Reading a nanobody interface one round at a time: a TauD/TfdA-like protein as target

The target is a TauD/TfdA-like domain-containing protein from Alphaproteobacteria, and the binder is a nanobody, numbered here sequentially along its chain.

Target sequence: MRRADAGARRLRRAPLRRTAAGRRAMTPEVRVERIGQEGEPIVIVDGFAPDPDRLIAEGCAAPLQADGGNYPGVRAPVDPRYCEEVGALVAAAARRVFGHAERLTFDRVLFSLTTTPPAALRLAQRLPHIDAVEPGRLALVHYLGRRAWGGTRFFRHRTTGFETIGPDRHAAYLAALADDLAREGEPPPGYIAGETGLFVPIAHVTARPNRAVLYRSHLLHCAAIDHGRVLPADPATGRLTIAAFLSAA
Starting nanobody: QVQLVESGGGLVQAGGSLRLSCAASGYTSDIQVMGWFRQAPGKEREGVAAMVTSDGFTLYADSVKGRFTISRDKGKNTVYLQMDSLKPEDTATYYCAAFSSDRGGDLSLHWGQGTQVTVSS

The two are predicted to dock like this:
């Protein structure tokens, strides 16, 4: 089936070779930010993968297609070598920042290219979302594009004040969101660019080549898409990322 | 393709009771929230009561708490609004609404045609 891949065993780092950019481009730099009123941690890593140019080449060759889900674009599976290359780093972050010390599994790992025109967005694509309610579910976005595409924004829902939607909050959130939409109407077609009547931005991770962000799946978020920019369907010039969805214990 | 049909509206004296029904048809397994809204002449439409289908969580407007109760049948395809201790200010057109999420994760908000409730003094 489409489940991506190989479990989260600890990976041996590949030997680094010197590049024109020097050793700093090959050494990950990790920082943790606590965001919003709830203080939820997010982990930002620069220099995330040892060979981002290979990943871009693989993404350009990948069979990108719509996957029937809610992603506003096209996706393709990533070769399991990726998990071997970055798994130890992600496992350390899961342990140290999120308290998951026993197990890490990469459930799905996908090249993702944002292609859906704003006018064609479905309602769910015009709103911040969560990926899962369970605290052991994590999400990773790894920015590969060389151009200054937007990154990822995180939000607070105004009516509830919720920035994270865990199991205890999920029903209250759904009821409140349904009420919001009934009173306010559906948002117009378009990617969220900032504050709306329903959601307040609480953080923005800017995209940089070979940067990744790791966070709990219960965070309200969406891709940061520059309003009015053409979304190229070519992974060499468009907004190419790797999205990974993980289970941790 | 969710369709909603309200019934049970009418004329009632202040202090009386009325029970509204909303029958859902179509892709009802996609419904995440069902609820009631009302709109009086010259006023904005406002939420009255809502129920989350997965666990029965309920939410009420402050103006109706303790007087109105939302409930559902065993099949979860029909929701009811029991309205007790009715006041003239409860006079409005009452609308059933459903918030659904399809298998692809897309969201939709569906409305019934409305039923009139008139509370005389």
């Amino acid at each position: 089936m489409r489940r991506a891949d190989a479990g989260a065993r600890r990976l041996r780092r590949a030997p680094l070779r010197r590049t024109a950019a020097g050793r700093r481009a090959m050494t990950p730099e990790v920082r943790v930010e606590r965001i919003g009123q709830e203080g939820e941690p997010i982990v930002i890593v620069d220099g995330f993968a040892p060979d981002p140019d290979r990943l871009i080449a693989e993404g350009c060759a990948a069979p990108l297609q719509a996957d029937g889900g809610n992603y506003p674009g096209v996706r393709a599976p990533v070769d399991p070598r990726y998990c071997e290359e970055v798994g130890a780093l992600v496992a350390a972050a899961a342990r140290r920042v999120f308290g998951h010390a026993e197990r890490l599994t990469f459930d799905r790992v996908l090249f993702s290219l944002t292609t859906t025109p704003p006018a064609a967005l479905r309602l769910a694509q015009r709103l911040p979302h969560i990926d899962a309610v369970e605290p052991g579910r994590l999400a990773l976005v790894h920015y590969l594009g060389r151009r200054a595409w937007g990154g990822t924004r995180f939000f607070r829902h105004r009516t509830t004040g919720f920035e994270t939607i865990g199991p205890d909050r999920h029903a209250a959130y759904l009821a409140a969101l349904a009420d919001d939409l009934a009173r306010e109407g559906e948002p117009p077609p378009g990617y969220i660019a900032g504050e709306t009547g329903l959601f307040v931005p609480i953080a923005h991770v800017t995209a940089r080549p070979n940067r990744a962000v790791l966070y709990r799946s219960h965070l309200l978020h969406c891709a940061a898409i520059d309003h009015g920019r053409v979304l190229p369907a070519d992974p060499a010039t468009g907004r190419l990322t790797i999205a990974a969805f993980l289970s941790a214990a | 393709q969710v369709q909603l049909v309200e019934s049970g509206g009418g004329l009632v004296q202040a202090g009386g009771s009325l029970r509204l029904s909303c029958a859902a048809s179509g892709y009802t397994s996609d419904i995440q929230v069902m609820g009631w809204f009302r709109q009086a002449p010259g006023k904005e439409r406002e939420g009255v009561a809502a129920m989350v289908t997965s666990d029965g969580f309920t939410l009420y407007a402050d103006s109706v708490k303790g007087r109105f109760t939302i409930s559902r049948d065993k099949g979860k395809n029909t929701v009811y609004l029991q309205m007790d201790s009715l006041k003239p200010e409860d006079t409005a057109t009452y609308y059933c609404a459903a918030f659904s999420s399809d298998r692809g994760g897309d969201l939709s908000l569906h409305w019934g045609q409305g039923t009139q409730v008139t509370v005389s003094s």

The structures and outcomes below are all computed, not measured: each effect is a structure prediction model's score for the interface, and no experiment has confirmed any of them.

What happens when phenylalanine 57 to tyrosine, in CDR2, is paired with glycine 104 to serine, in CDR3? The pair scores above the starting design and becomes the baseline. Phe57 lies against the target's Ala171, Ala172 and Ala175, and Tyr57 keeps all three. Gly104 only grazes a target loop, whereas Ser104 packs against Gly69 and forms a backbone-to-backbone hydrogen bond with Asn70. That firmer loop contact may help, but the round cannot separate the two mutations.

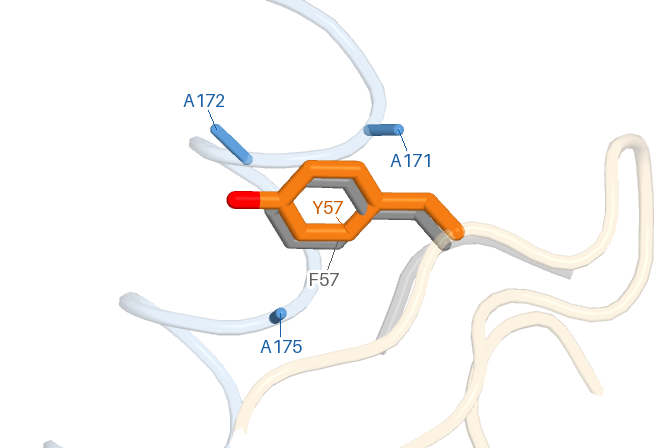
Phenylalanine 57 to tyrosine, with the old side chain in gray, the new one in orange and the target's Ala171, Ala172 and Ala175 in blue. In every panel, a dashed line is a polar contact in that particular model; a bond that most other predictions lack is treated as absent in the text.

How does the nanobody respond to alanine 50 to isoleucine and aspartate 55 to glycine in CDR2, together with serine 108 to alanine in CDR3? This version is expected to be a stronger binder than the baseline, and it takes over that role. Ala50 has no steady target contact, while Ile50 reaches Ala175 and Asp179. Positions 55 and 108 touch the target lightly at most, before and after. Elsewhere, Leu109 gains Leu181 and Val33 loses Ala175. The larger greasy side chain at 50 plausibly contributes, though the mutations were not tested apart.

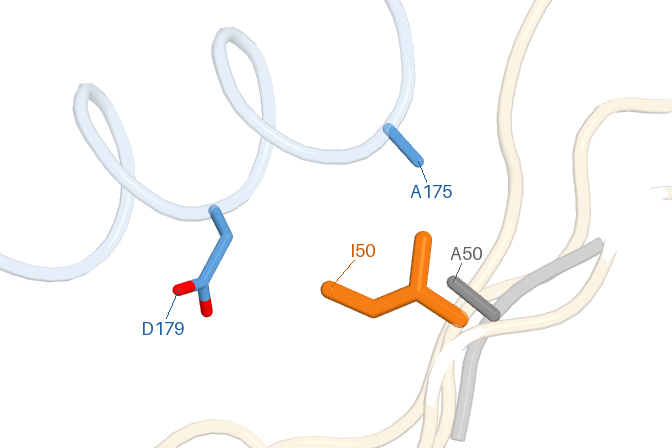
Alanine 50 to isoleucine, shown with the target's Ala175 and Asp179.

Can CDR2 take tyrosine 57 to glutamine while CDR3 takes phenylalanine 99 to proline? By the score this is far inferior, and the baseline stays. In the baseline, Tyr57 covers the alanines at 171, 172 and 175, and Phe99 packs against Leu177, Ala178 and Leu181. The model cannot settle on a reliable arrangement for the variant, so its new contacts are unknown. Both mutations remove an aromatic ring from a greasy surface, which may be part of the problem.

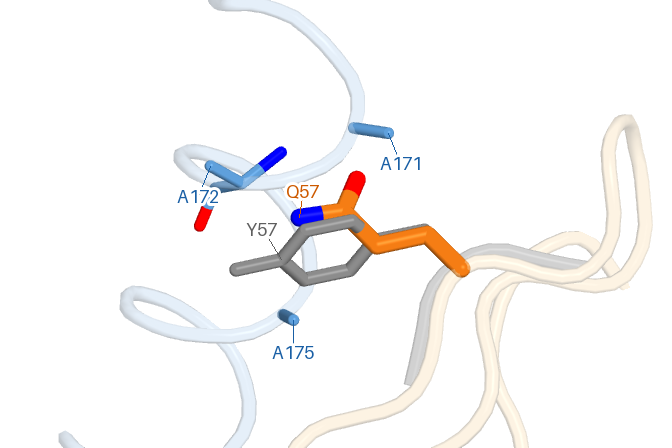
Tyrosine 57 to glutamine, laid onto the earlier design's pose beside the target's Ala171, Ala172 and Ala175.

What if three CDR3 positions change at once: serine 104 to glutamate, leucine 107 to valine and leucine 109 to aspartate? The triple mutant scores far below the baseline, which is kept. Leu107 normally packs on the target's Leu123 and Ala124, and Leu109 on Leu181 and Ala182, while Ser104 holds its backbone bond to Asn70. No trustworthy placement emerges for the variant. A charged aspartate is a poor match for the leucine and alanine that Leu109 meets, but the other two mutations may share the blame.

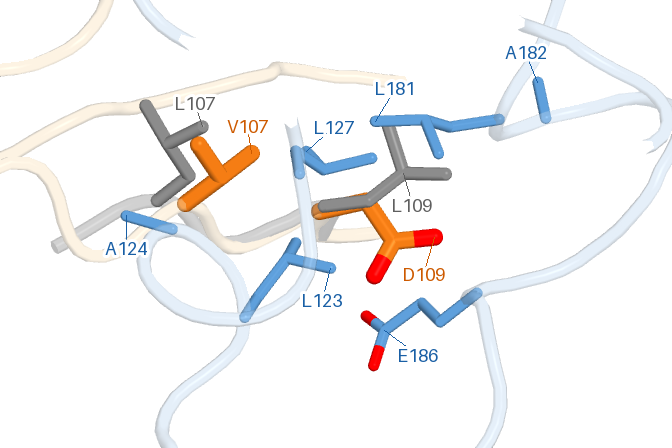
Leucine 107 to valine and leucine 109 to aspartate, laid onto the earlier pose near the target's Leu123, Ala124, Leu181 and Ala182.

Would arginine suit both loops, as tyrosine 57 to arginine and serine 104 to arginine? This double mutant is expected to be a much weaker binder, so the baseline does not move. Arg57 still packs on Ala171 and Ala172 but loses Ala175. Arg104 packs on Gly68 and Gly69 and keeps the backbone bond to Asn70, yet it sits close to the target's Arg122. Val52 also loses Leu174. Repulsion between the two positive charges is one likely cost.

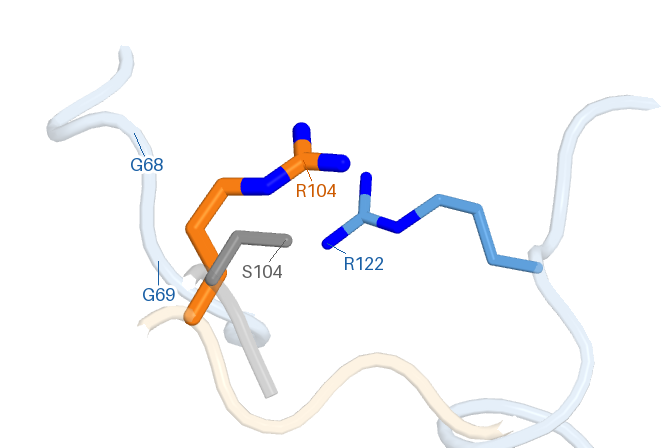
Serine 104 to arginine, near the target's Gly68, Gly69 and Arg122.

What do smaller residues do, with isoleucine 50 to alanine and serine 104 to glycine? The pair scores below the baseline, a plain loss rather than a large one, and is not carried forward. Ala50 gives up Ala175 and Asp179, and Gly104 gives up the backbone bond to Asn70, leaving only a glancing touch on the loop. Val33 regains Ala175, but Val52 loses Leu174. The lost contacts fit the lower score, without showing which mutation matters more.

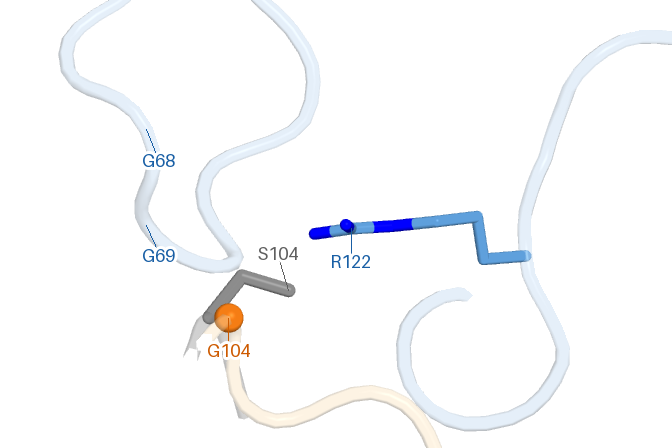
Serine 104 to glycine, near the target's Gly68, Gly69 and Arg122.

How about aromatic rings at two sites, isoleucine 50 to phenylalanine and aspartate 106 to tyrosine, alongside serine 104 to asparagine? The result is far inferior by the score, and the baseline remains. Asp106, in CDR3, forms a salt bridge with the target's Arg122, and the model finds no dependable pose once all three residues change. Tyrosine carries no negative charge to pair with that arginine, a probable weakness, though Phe50 and Asn104 cannot be cleared.

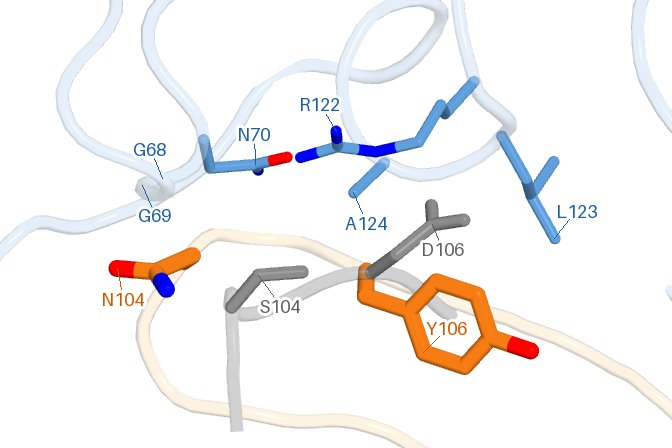
Serine 104 to asparagine and aspartate 106 to tyrosine, laid onto the earlier pose near the target's Gly69, Asn70, Arg122 and Ala124.

Does the interface tolerate valine 52 to proline and leucine 59 to asparagine in CDR2, with glycine 105 to aspartate in CDR3? This version scores far below the baseline, which is retained. Val52 packs on Ala171, Leu174 and Ala175; Leu59 meets Ala175 only lightly, and Gly105 brushes Asn70 and Ala124. The variant's position on the target is too uncertain to read. Proline restricts the backbone, which could disturb CDR2, but any of the three could be responsible.

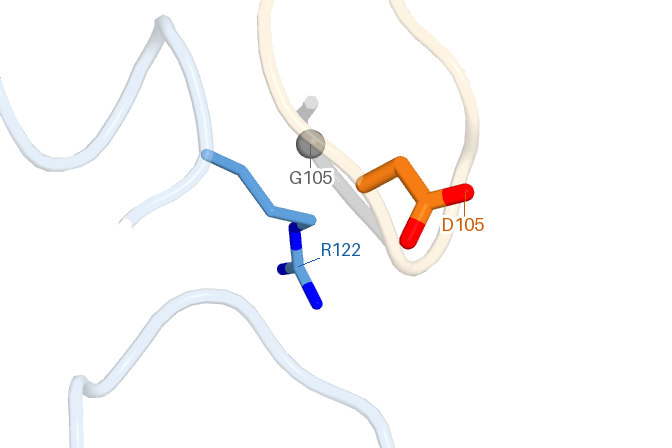
Glycine 105 to aspartate, laid onto the earlier pose near the target's Arg122.

What follows from phenylalanine 99 to leucine and serine 101 to glutamate, both in CDR3? The pair is superior by the score and becomes the new baseline. The contacts do not explain why: Leu99 keeps Ala178 but lets go of Leu177 and Leu181, and position 101 has no steady target contact with either residue. Fewer contacts at 99 evidently need not mean a lower score.

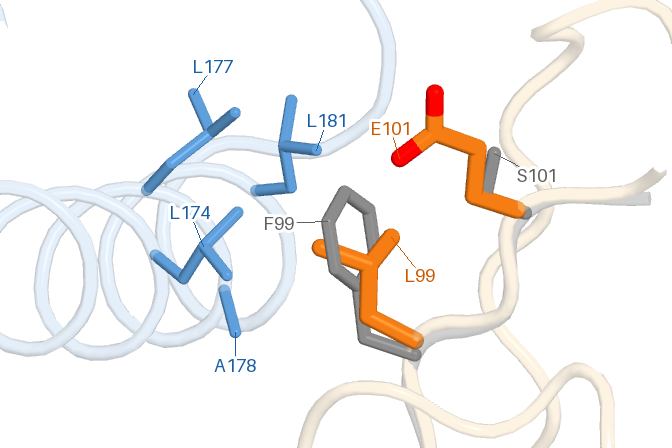
Phenylalanine 99 to leucine and serine 101 to glutamate, near the target's Leu174, Leu177, Ala178 and Leu181.

Could lysine serve at the alanine patch, with tyrosine 57 to lysine joined by aspartate 30 to serine in CDR1 and threonine 53 to leucine in CDR2? It is expected to be a far weaker binder, and the baseline holds. Lys57 keeps only Ala171, losing Ala172 and Ala175. Positions 30 and 53 have no steady target contact before or after. The lost packing at 57 is the visible change, and a flexible, charged chain seems a poor substitute for a ring there, though the other mutations may also act.

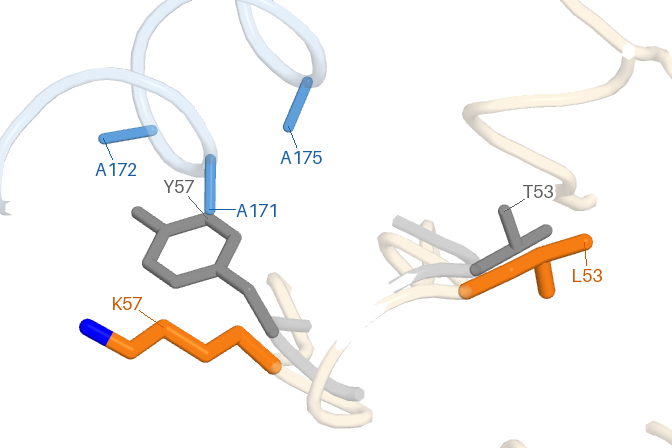
Tyrosine 57 to lysine and threonine 53 to leucine, near the target's Ala171, Ala172 and Ala175.

What becomes of valine 33 to proline in CDR1, leucine 59 to isoleucine in CDR2 and leucine 99 to proline in CDR3? Together they score far below the baseline, so none is kept. Val33 packs on Leu174 and Ala178, Leu59 on Ala175, and Leu99 on Ala178. The variant has no pose firm enough to show what replaces those contacts. Two prolines may well strain the loops, while the milder change at 59 cannot be judged from this round.

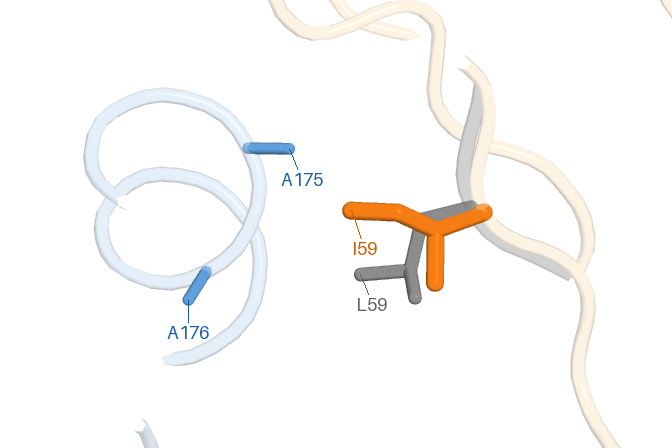
Leucine 59 to isoleucine, laid onto the earlier pose near the target's Ala175 and Ala176.

Is a conservative set gentler: tyrosine 57 to leucine, glycine 105 to serine and aspartate 106 to glutamate? By the score it is far inferior, and the baseline stands. Leu57 loses Ala175, although Val33 picks it up. Ser105 packs on Asn70 in place of Gly105's backbone hydrogen bond to it, and Ser104 loses Gly69. Glu106 keeps the salt bridge to Arg122, but its side chain bonds to the backbone of Leu123 instead of Ala124. Glutamate's extra length may fit less well, but the effects remain entangled.

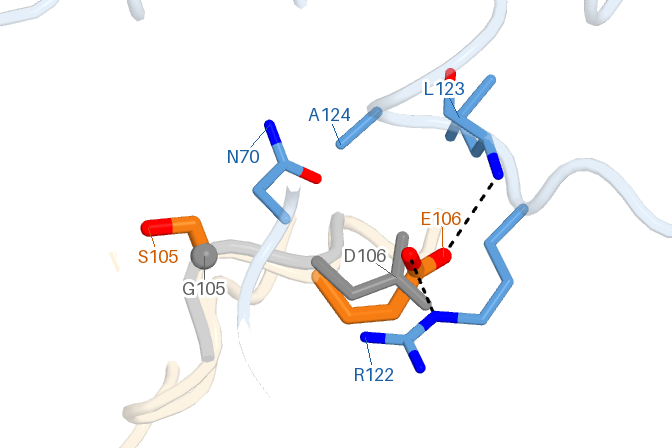
Glycine 105 to serine and aspartate 106 to glutamate, near the target's Asn70, Arg122, Leu123 and Ala124.

And if tyrosine 57 to leucine comes with serine 104 to arginine instead? This pair is expected to be a weaker binder, by a plain margin, and the baseline is unchanged. Leu57 again keeps Ala171 and Ala172 without Ala175, which Val33 gains. Arg104 packs on Gly68, Gly69 and Arg122 but loses the backbone bond to Asn70. Its positive charge beside Arg122 is again a plausible drawback.

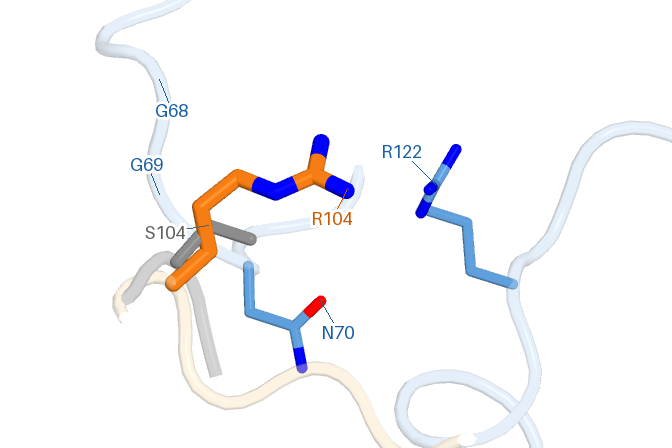
Serine 104 to arginine, near the target's Gly68, Gly69, Asn70 and Arg122.

Can the site accept tyrosine 57 to isoleucine, serine 104 to histidine and aspartate 106 to phenylalanine? The trio scores far below the baseline, which is kept. The binder shifts on the target: Ile57 loses Ala175, His104 only skims Asn70, Leu107 loses Leu123 and Leu109 loses Ala182, while Gln32 gains Leu174. Phe106 still packs on Arg122, but an uncharged ring cannot maintain the salt bridge, a likely part of the cost.

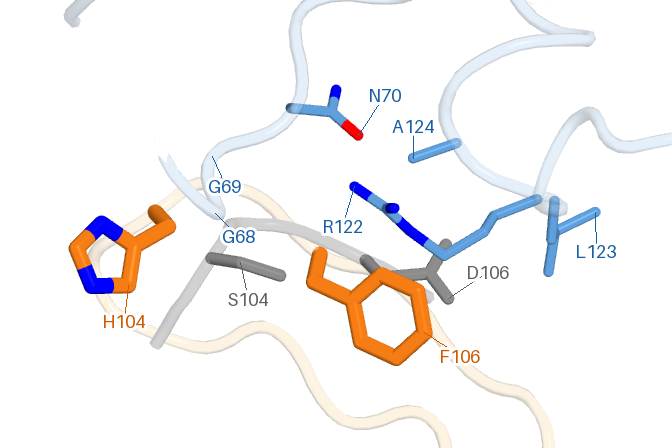
Serine 104 to histidine and aspartate 106 to phenylalanine, near the target's Gly69, Asn70, Arg122 and Ala124.

What does CDR3 do with glycine 105 to leucine, leucine 107 to isoleucine and leucine 109 to glutamate? The variant is far inferior by the score, and the baseline is retained. It adopts a different pose. Leu105 packs on Ile130 and Ala132, and its backbone bonds to His170 rather than Asn70. Ile107 keeps Leu123 and Ala124 and adds Leu177 and Leu181. Glu109 leaves Leu181 and Ala182 for a faint touch on Leu123 and Ala124. A charged side chain suits that greasy patch badly, which may help explain the move.

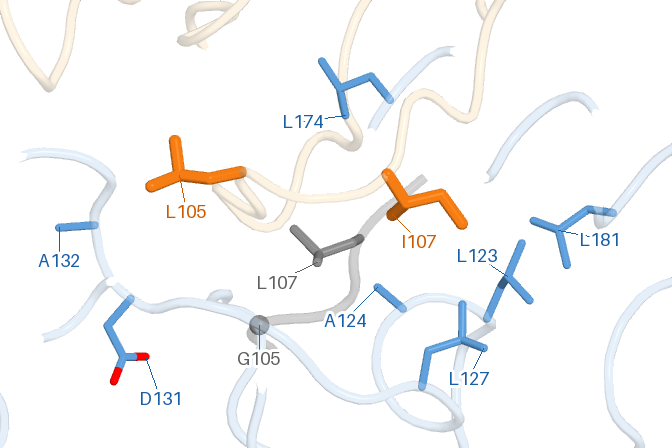
Glycine 105 to leucine and leucine 107 to isoleucine, with the old binder laid onto the new pose near the target's Leu123, Ala124, Ala132 and Leu181.

The best design overall is therefore the one carrying leucine 99 and glutamate 101 on top of the two earlier sets of accepted mutations. It scores far above the starting nanobody.

Final nanobody: QVQLVESGGGLVQAGGSLRLSCAASGYTSDIQVMGWFRQAPGKEREGVAIMVTSGGYTLYADSVKGRFTISRDKGKNTVYLQMDSLKPEDTATYYCAALSEDRSGDLALHWGQGTQVTVSS

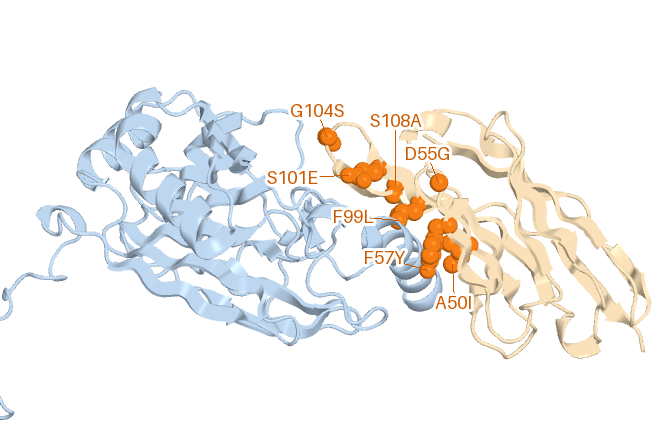
The whole final complex, with the target in pale blue, the binder in pale orange and the side chains that differ from the start as orange spheres.

What does this target want from a binder? The predictions favor a greasy face against its alanine- and leucine-rich helices, plus a negative charge for Arg122. Val33, Ile50, Val52, Leu59, Leu99, Leu107 and Leu109 supply most of that face. At 57, tyrosine is favored: glutamine, arginine, lysine, leucine and isoleucine all appear in losing sets, and where a pose can be read, each loses Ala175. At 106, aspartate is the safest choice, since even glutamate, which keeps the salt bridge, belongs to a losing set. Serine at 104 and glycine at 105 suit the loop around Gly69 and Asn70, and every replacement tried at either comes with a lower score.

The predictions advise against acidic residues at 109, arginine at 104 near Arg122, and proline at 33, 52 or 99. Because mutations were always combined, these are leanings about single positions, not proof. The gain that came with leucine 99 and glutamate 101 is a useful caution too: contacts alone do not always account for a score.